Substitutions in a minibinder against a MoaD/ThiS family protein

The target was a MoaD/ThiS family protein: MREFSEQPRSSQQVPQFRIPGPLRNLSGGQPVVEVQAEDLRGAIDALDGLHPGFRGRLLDDQGEPREFVNLFLNEDDVRLGDGLASKLKATDEIAIVPAVAGGA

The starting binder was this 80-residue minibinder: PISRKDFYIIVSEALYLAGDNDFGDEDVDAENISVSDFKKLLKENNLTLKDMIEGLKIYGKELKPHYRKFFEELIKRAKQ

The predicted pose of the binder on its target:
């Protein structure tokens, strides 16, 4: 009984998080989680509300992005733009990518 | 050529499949992921082994040395 067919992304009209394998235990195995938010900070709060634990993995105690995680808004590393204040469009994809690079 | 985003998606997923569950500095063994699983991961992301070889040339110096070595060994196995 698989009632969930593929969904057209444009018809969703909400931003999506792409969850990397290391964090899928927090999202119940889901590779994509939809959220409604106006900016990246709000999106992270919404993600944590749906799946507790994400805020702690993405942000430190001061609410700043952890060094171990890169966030891409579509193809763009958000650190090179507005960071957590980055505004979201309904068609945006937020990719969470573990920082496996040696650059600290 | 593979984008930096796509390269790092493959890197993080391959390391996860090989047992690196904590974004850690742990040595992971390239033998912990099969060539079949690595090629499947690439295919699922619309990438080829050639794309990953080129990505390693472009972005590989950004990786911690033991992760770079991991991918060099994994690719060597995948090339046969």
């Amino acid at each position: 009984m698989r009632e969930f067919s593929e969904q057209p992304r444009s018809s969703q009209q909400v931003p999506q998080f792409r969850i990397p394998g290391p964090l899928r235990n927090l999202s119940g195995g889901q590779p994509v989680v939809e959220v409604q938010a106006e900016d990246l900070r709000g999106a992270i709060d919404a993600l944590d509300g749906l799946h507790p634990g994400f805020r702690g993995r993405l942000l430190d105690d001061q609410g700043e992005p952890r060094e171990f995680v890169n966030l891409f808004l579509n193809e763009d590393d958000v650190r090179l733009g507005d960071g957590l204040a980055s505004k979201l469009k309904a068609t945006d994809e937020i990719a969470i990518v573990p920082a496996v690079a040696g650059g600290a | 050529p593979i984008s930096r985003k796509d390269f790092y998606i493959i890197v993080s997923e391959a390391l996860y499949l090989a047992g690196d569950n904590d974004f850690g500095d742990e040595d992971v063994d390239a033998e912990n992921i099969s060539v079949s699983d690595f090629k499947k991961l690439l295919k699922e992301n619309n990438l080829t082994l050639k794309d990953m070889i080129e990505g390693l040339k472009i972005y590989g110096k950004e990786l911690k040395p033991h992760y770079r070595k991991f991918f060099e060994e994994l690719i060597k196995r995948a090339k046969q």

Every structure and effect here came from comparing computer predictions, and none was measured.

We began with the starting binder as the reference, our name for the best design so far. The first substitution was A14→S, in the binder's first helix, where the alanine had no steady contact with the target. Computed binding went up, and the variant became the reference. The serine made no steady contact either, so the interface offered no explanation.

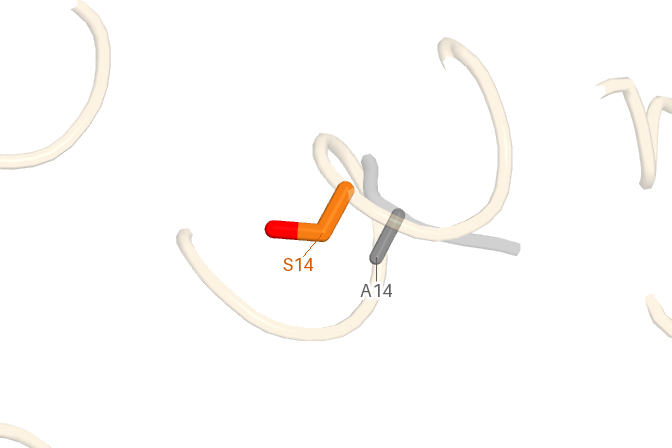
Binder substitution A14→S, with the old side chain gray and the new one orange; target residues, blue in close-ups, are too distant to appear here. Dashes in these pictures mark polar contacts in a single prediction; the text goes by what most predictions agree on, which may be fewer bonds.

The next step paired V11→F, in the first helix, with K64→H, in a loop. V11 had rested against target V100, and K64 against target G102. The predicted effect was negative. The variant could not be placed on the target with confidence. A bulky ring may have crowded target V100, though either substitution could have been responsible.

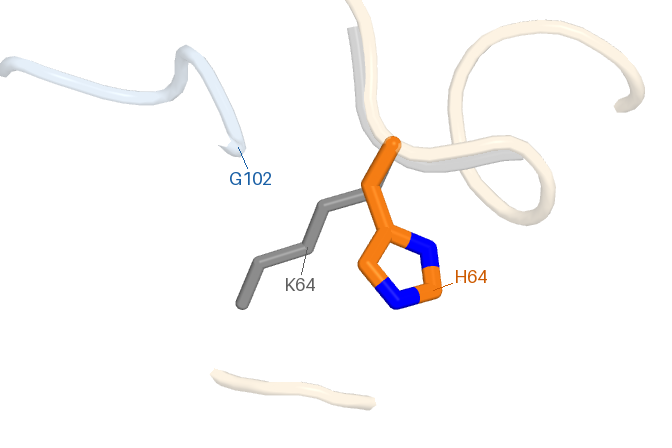
Binder substitution K64→H beside target G102.

Then came Y16→E, at a first-helix tyrosine that lay against target G21 and P22. This was a poorer predicted binder, with no reliable bound arrangement. Glycine and proline offer a surface that suits a flat aromatic ring, and a charged carboxylate probably covered it less well.

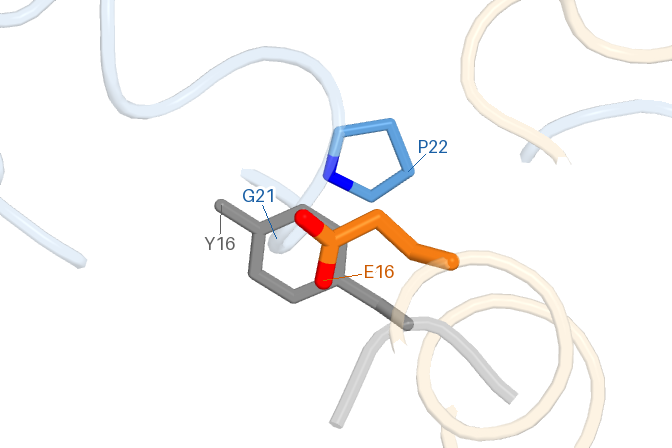
Binder substitution Y16→E with target G21 and P22.

E13→D and Y16→D were tried together in the same helix. E13 had formed a hydrogen bond to the backbone of target G21 and a salt bridge with target R24, while Y16 covered target G21 and P22. Computed binding went down, and the binder's position became uncertain. A shorter reach at 13, the missing ring at 16, or both may have mattered.

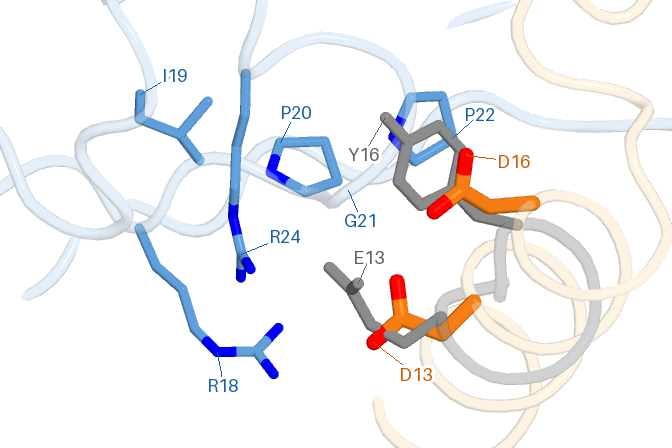
Binder substitutions E13→D and Y16→D near target G21, P22 and R24.

E13→Y, on its own, put an aromatic ring in place of the glutamate that had engaged target G21 and R24. The predicted effect was strongly negative. No dependable complex emerged, but a neutral tyrosine could not have kept the salt bridge, and its bulk may have fitted badly.

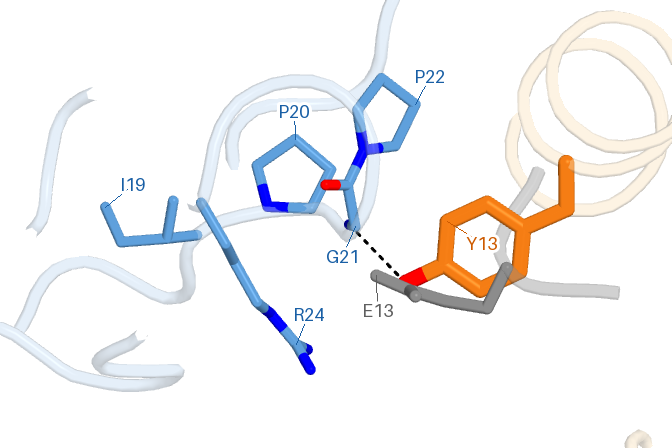
Binder substitution E13→Y near target P20, G21 and R24.

The following step combined F23→D, in a loop, with L56→Q, in the third helix. F23 had touched target P22, P98 and V100, whereas L56 had no steady partner on the target. Computed binding rose sharply, and both substitutions joined S14 in the reference.

Neither new residue held a steady target contact. Elsewhere, however, binder K5 now touched target A95, binder L63 met target V100, and binder K64 formed a backbone-to-backbone hydrogen bond with that valine. The binder may have settled differently on the target, although this step could not tell us which substitution was behind it.

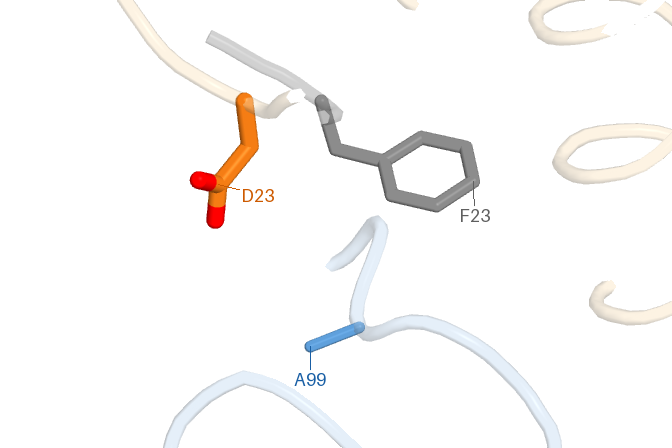
Binder substitution F23→D with target A99.

Y8→T changed a first-helix tyrosine that had lain against target F72, V100 and A101. The result was a much poorer predicted binder. Threonine touched only target V97. Binder K5 gained a hydrogen bond to the backbone of target N74 but left target A95, binder P65 left target A104, and binder D6 came near the like charge of target E75. The small side chain probably could not fill the space the ring had spanned.

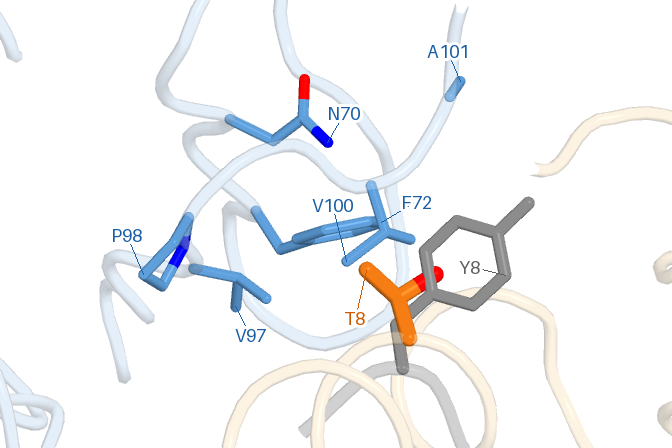
Binder substitution Y8→T among target F72, V97, V100 and A101.

Next, Y16→E was combined with E62→S, in the third helix. Y16 had covered target G21 and P22, and the backbone of E62 had hydrogen-bonded to that of target G102. Computed binding fell steeply. Both new residues kept those contacts, so the pairings alone did not explain the fall. Glutamate may have touched the same surface as tyrosine without suiting it as well.

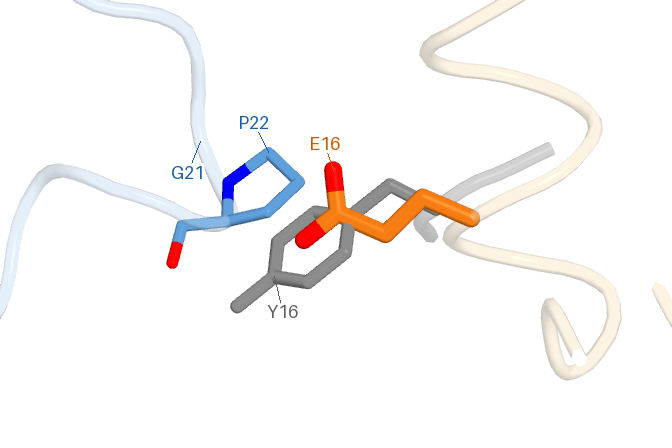
Binder substitution Y16→E beside target G21 and P22.

Y16→V came with P65→A, in the fourth helix. The tyrosine had leaned on target G21 and P22, and the proline on target A104. The predicted effect was large and negative, and the model found no convincing placement. Valine may have been too small to stand in for the ring, or losing proline may have loosened the neighbouring binder loop.

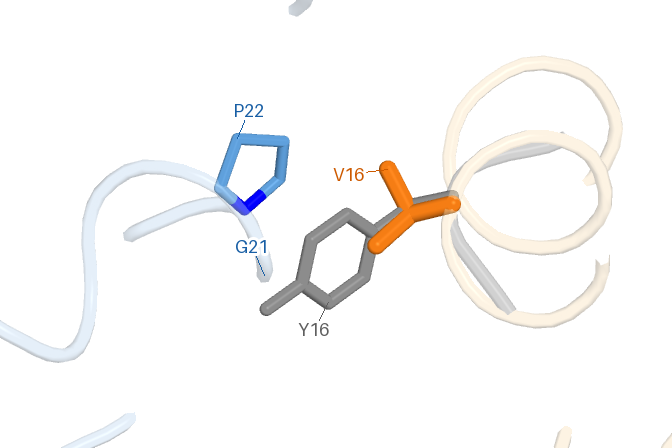
Binder substitution Y16→V with target G21 and P22.

E13→D was then tested alone. In this reference, E13 touched target P20 and hydrogen-bonded to the backbone of target G21. Computed binding dropped a long way. Aspartate kept the hydrogen bond and even made a salt bridge with target R24, but it no longer touched P20, and binder S12 lost target P98. Perhaps the shorter side chain reached its partners only by shifting the helix.

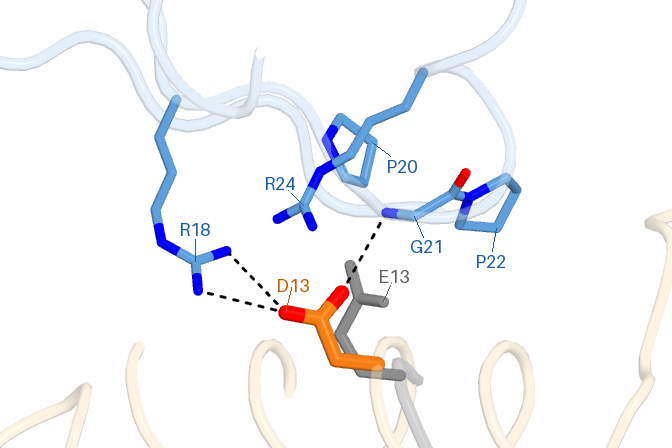
Binder substitution E13→D near target P20, G21 and R24.

The next step brought D23→F in the loop and R68→K in the fourth helix. Neither outgoing residue had a steady contact with the target. This was a better predicted binder, and it became the reference, with S14 and Q56 retained.

The restored phenylalanine nestled against target P22, L23, F68 and P98, while K68 found no steady partner. Binder E13 regained its salt bridge with target R24, although binder D6 approached the like-charged target E75 and binder P65 lost target A104. Covering that hydrophobic patch plausibly helped, but the two substitutions were not separated. The result also suggested that the earlier gain had not required the loss of phenylalanine.

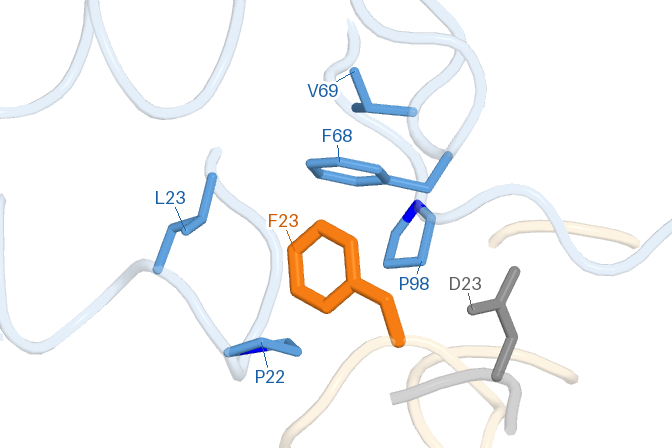
Binder substitution D23→F among target P22, L23, F68, V69 and P98.

I9→T and E13→D followed, both in the first helix. I9 had sat against target R18 and V97, and E13 had bonded with target G21 and R24. The predicted effect was strongly negative. Threonine only grazed V97, and aspartate kept the G21 hydrogen bond without the salt bridge. Both shorter side chains seemed to fall short of their partners.

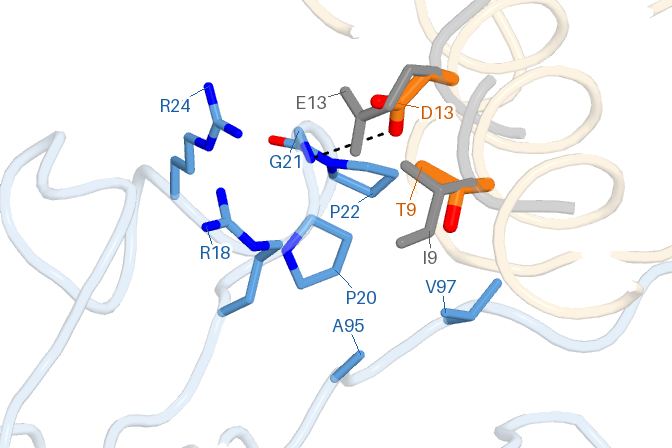
Binder substitutions I9→T and E13→D near target R18, G21, R24 and V97.

E13→L was paired with K64→N. E13 had held target G21 and R24, while K64 had run along target V100, A101 and G102, with a backbone hydrogen bond to V100. Computed binding went far down, leaving no trustworthy picture of the complex. Leucine could not have supplied the glutamate's polar bonds, and asparagine may have covered less of the target loop.

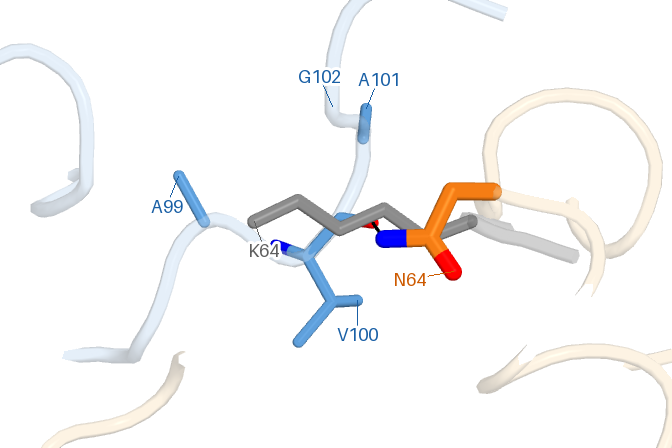
Binder substitution K64→N alongside target A99, V100, A101 and G102.

F23→W enlarged the loop residue that sat on target P22, L23, F68 and P98. The variant was a poorer predicted binder. Tryptophan kept all those neighbours and added target P20 and V69, so touching more of the target was no guarantee of improvement. The larger ring may have fitted the patch less comfortably.

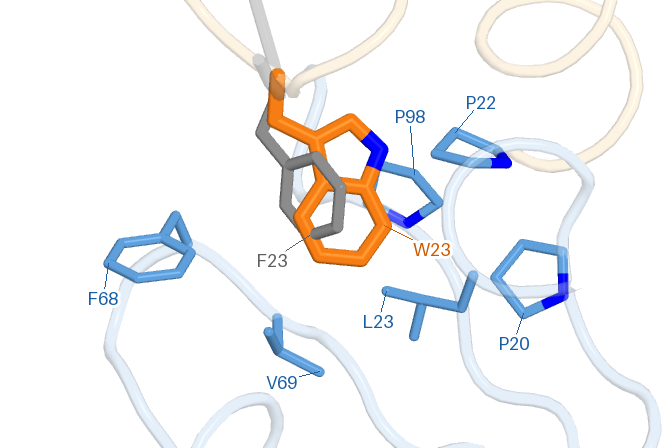
Binder substitution F23→W among target P20, P22, L23, F68, V69 and P98.

Another step joined E13→L to N45→E, in the second helix. E13 had engaged target G21 and R24, and N45 had hydrogen-bonded to target R18. The predicted effect was heavily negative, and the bound position was unresolved. A glutamate near R18 might have seemed attractive, but any benefit was possibly hidden by the loss of the carboxylate at binder position 13.

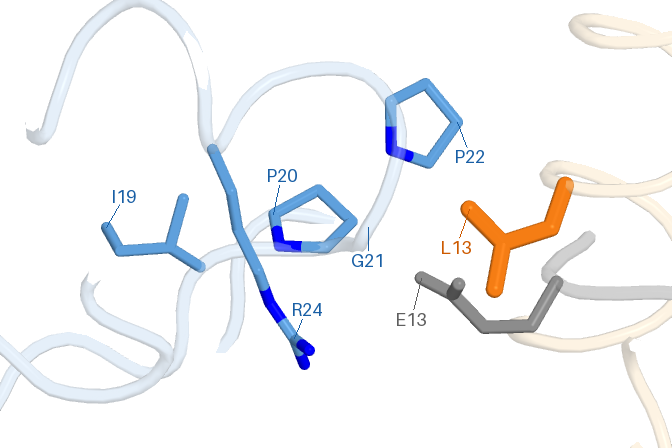
Binder substitution E13→L near target P20, G21 and R24.

Y16→E was then made alone in the current reference, where the ring still lay over target G21 and P22. Computed binding fell markedly. Glutamate touched both residues, but binder E13 lost its hydrogen bond to the G21 backbone. The tyrosine may have helped to position E13, or the two nearby acids may have repelled each other.

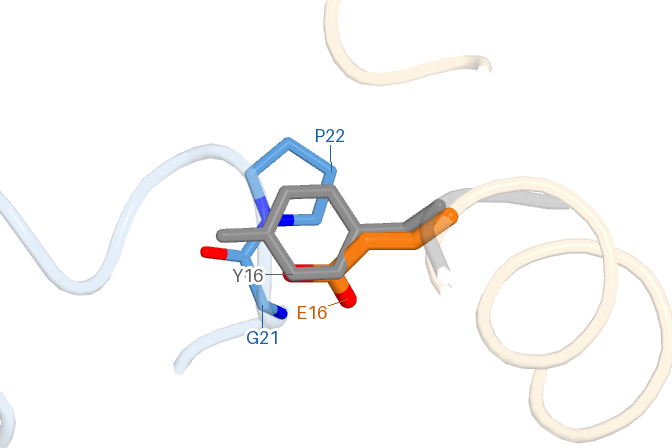
Binder substitution Y16→E next to target G21 and P22.

S3→D and E13→R came together. S3, in a loop near the binder's start, had hydrogen-bonded to target E75, and E13 to the backbone of target G21, alongside its salt bridge with target R24. This was a far poorer predicted binder, with no clear docking. Each substitution may have set like charges face to face, aspartate with E75 and arginine with R24.

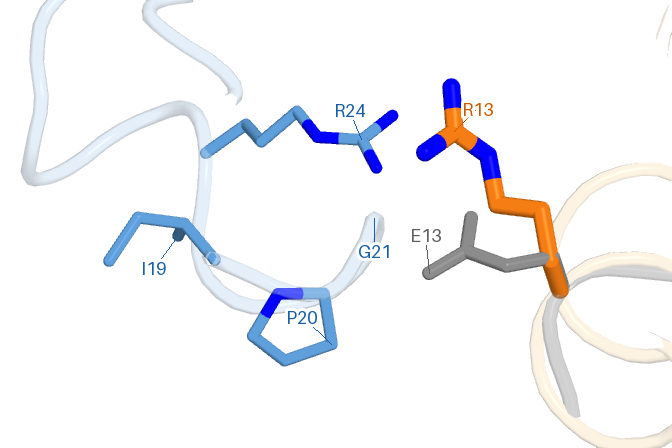
Binder substitution E13→R near target I19, P20, G21 and R24.

E62→T and K64→E altered the end of the third helix and the adjoining loop. Their backbones had bonded to target G102 and V100, respectively, and K64 had also lain along target V100, A101 and G102. Computed binding went down. Both backbone bonds survived, but E64 rested only against G102, so thinner side-chain coverage was a possible cause.

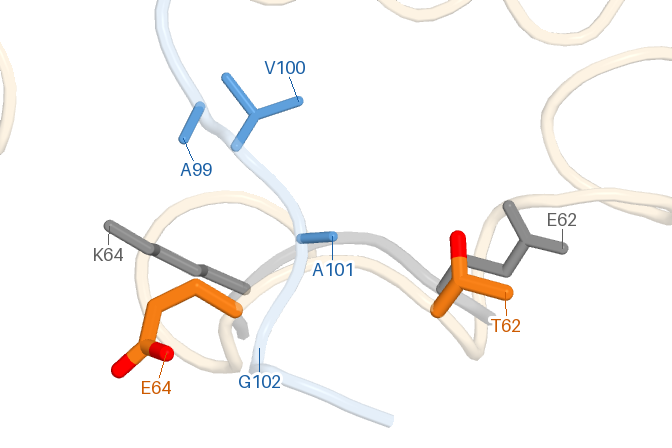
Binder substitutions E62→T and K64→E alongside target A99, V100, A101 and G102.

E13→R, by itself, reversed the charge of the residue that had bonded with target G21 and R24. The predicted effect was strongly negative, and the binder could not be positioned reliably. Repulsion from R24 was a likely contributor, and this substitution did not need S3→D to do harm.

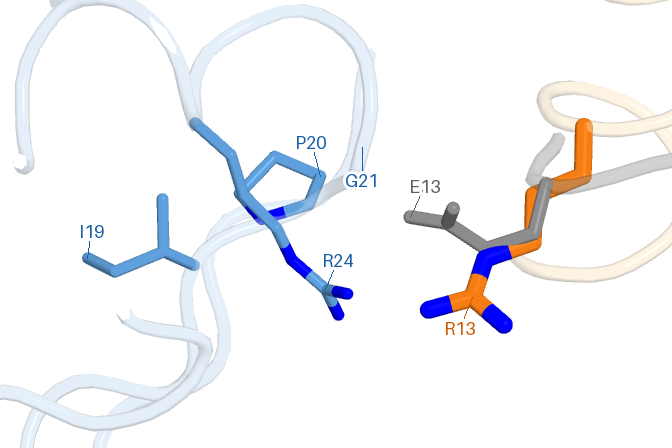
Binder substitution E13→R with target I19, P20, G21 and R24.

The best design overall carried A14→S, L56→Q and R68→K, with F23 restored. It was a far better predicted binder than the start, and its interface was modelled with confidence. None of the three changed residues steadily touched the target, so their influence was presumably indirect.

Its sequence was: PISRKDFYIIVSESLYLAGDNDFGDEDVDAENISVSDFKKLLKENNLTLKDMIEGQKIYGKELKPHYKKFFEELIKRAKQ

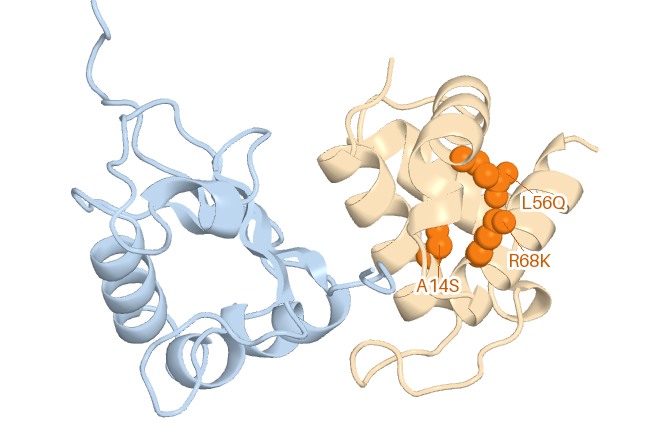
The whole final complex, with the target pale blue, the binder pale orange and the side chains that differ from the start as orange spheres.

What, then, did this target want? Most clearly, the predictions favored glutamate at binder position 13, reaching the backbone of target G21 and the charge of target R24. Length seemed to count as well as charge, since even aspartate fared poorly. They also favored tyrosine at binder position 16, over target G21 and P22, and at position 8, against target V100 and A101. At binder position 23, phenylalanine suited the patch of target P22, L23, F68 and P98 better than tryptophan, although a design with aspartate there also did well.

Along target V100 to G102, the favored design used backbone hydrogen bonds from binder positions 62 and 64, with binder V11, L63, K64 and Y67 gathered around V100. Binder I9 and N45 met target R18, binder S3 bonded to target E75, and binder K5 paired with target E75 and E93. The preferences at these positions were less certain, because they were changed only in pairs or not at all. The things to avoid, by these predictions, were shortening, neutralizing or reversing the charge of binder E13, trading the binder's Y8 or Y16 for small or acidic residues, and enlarging the ring at its position 23.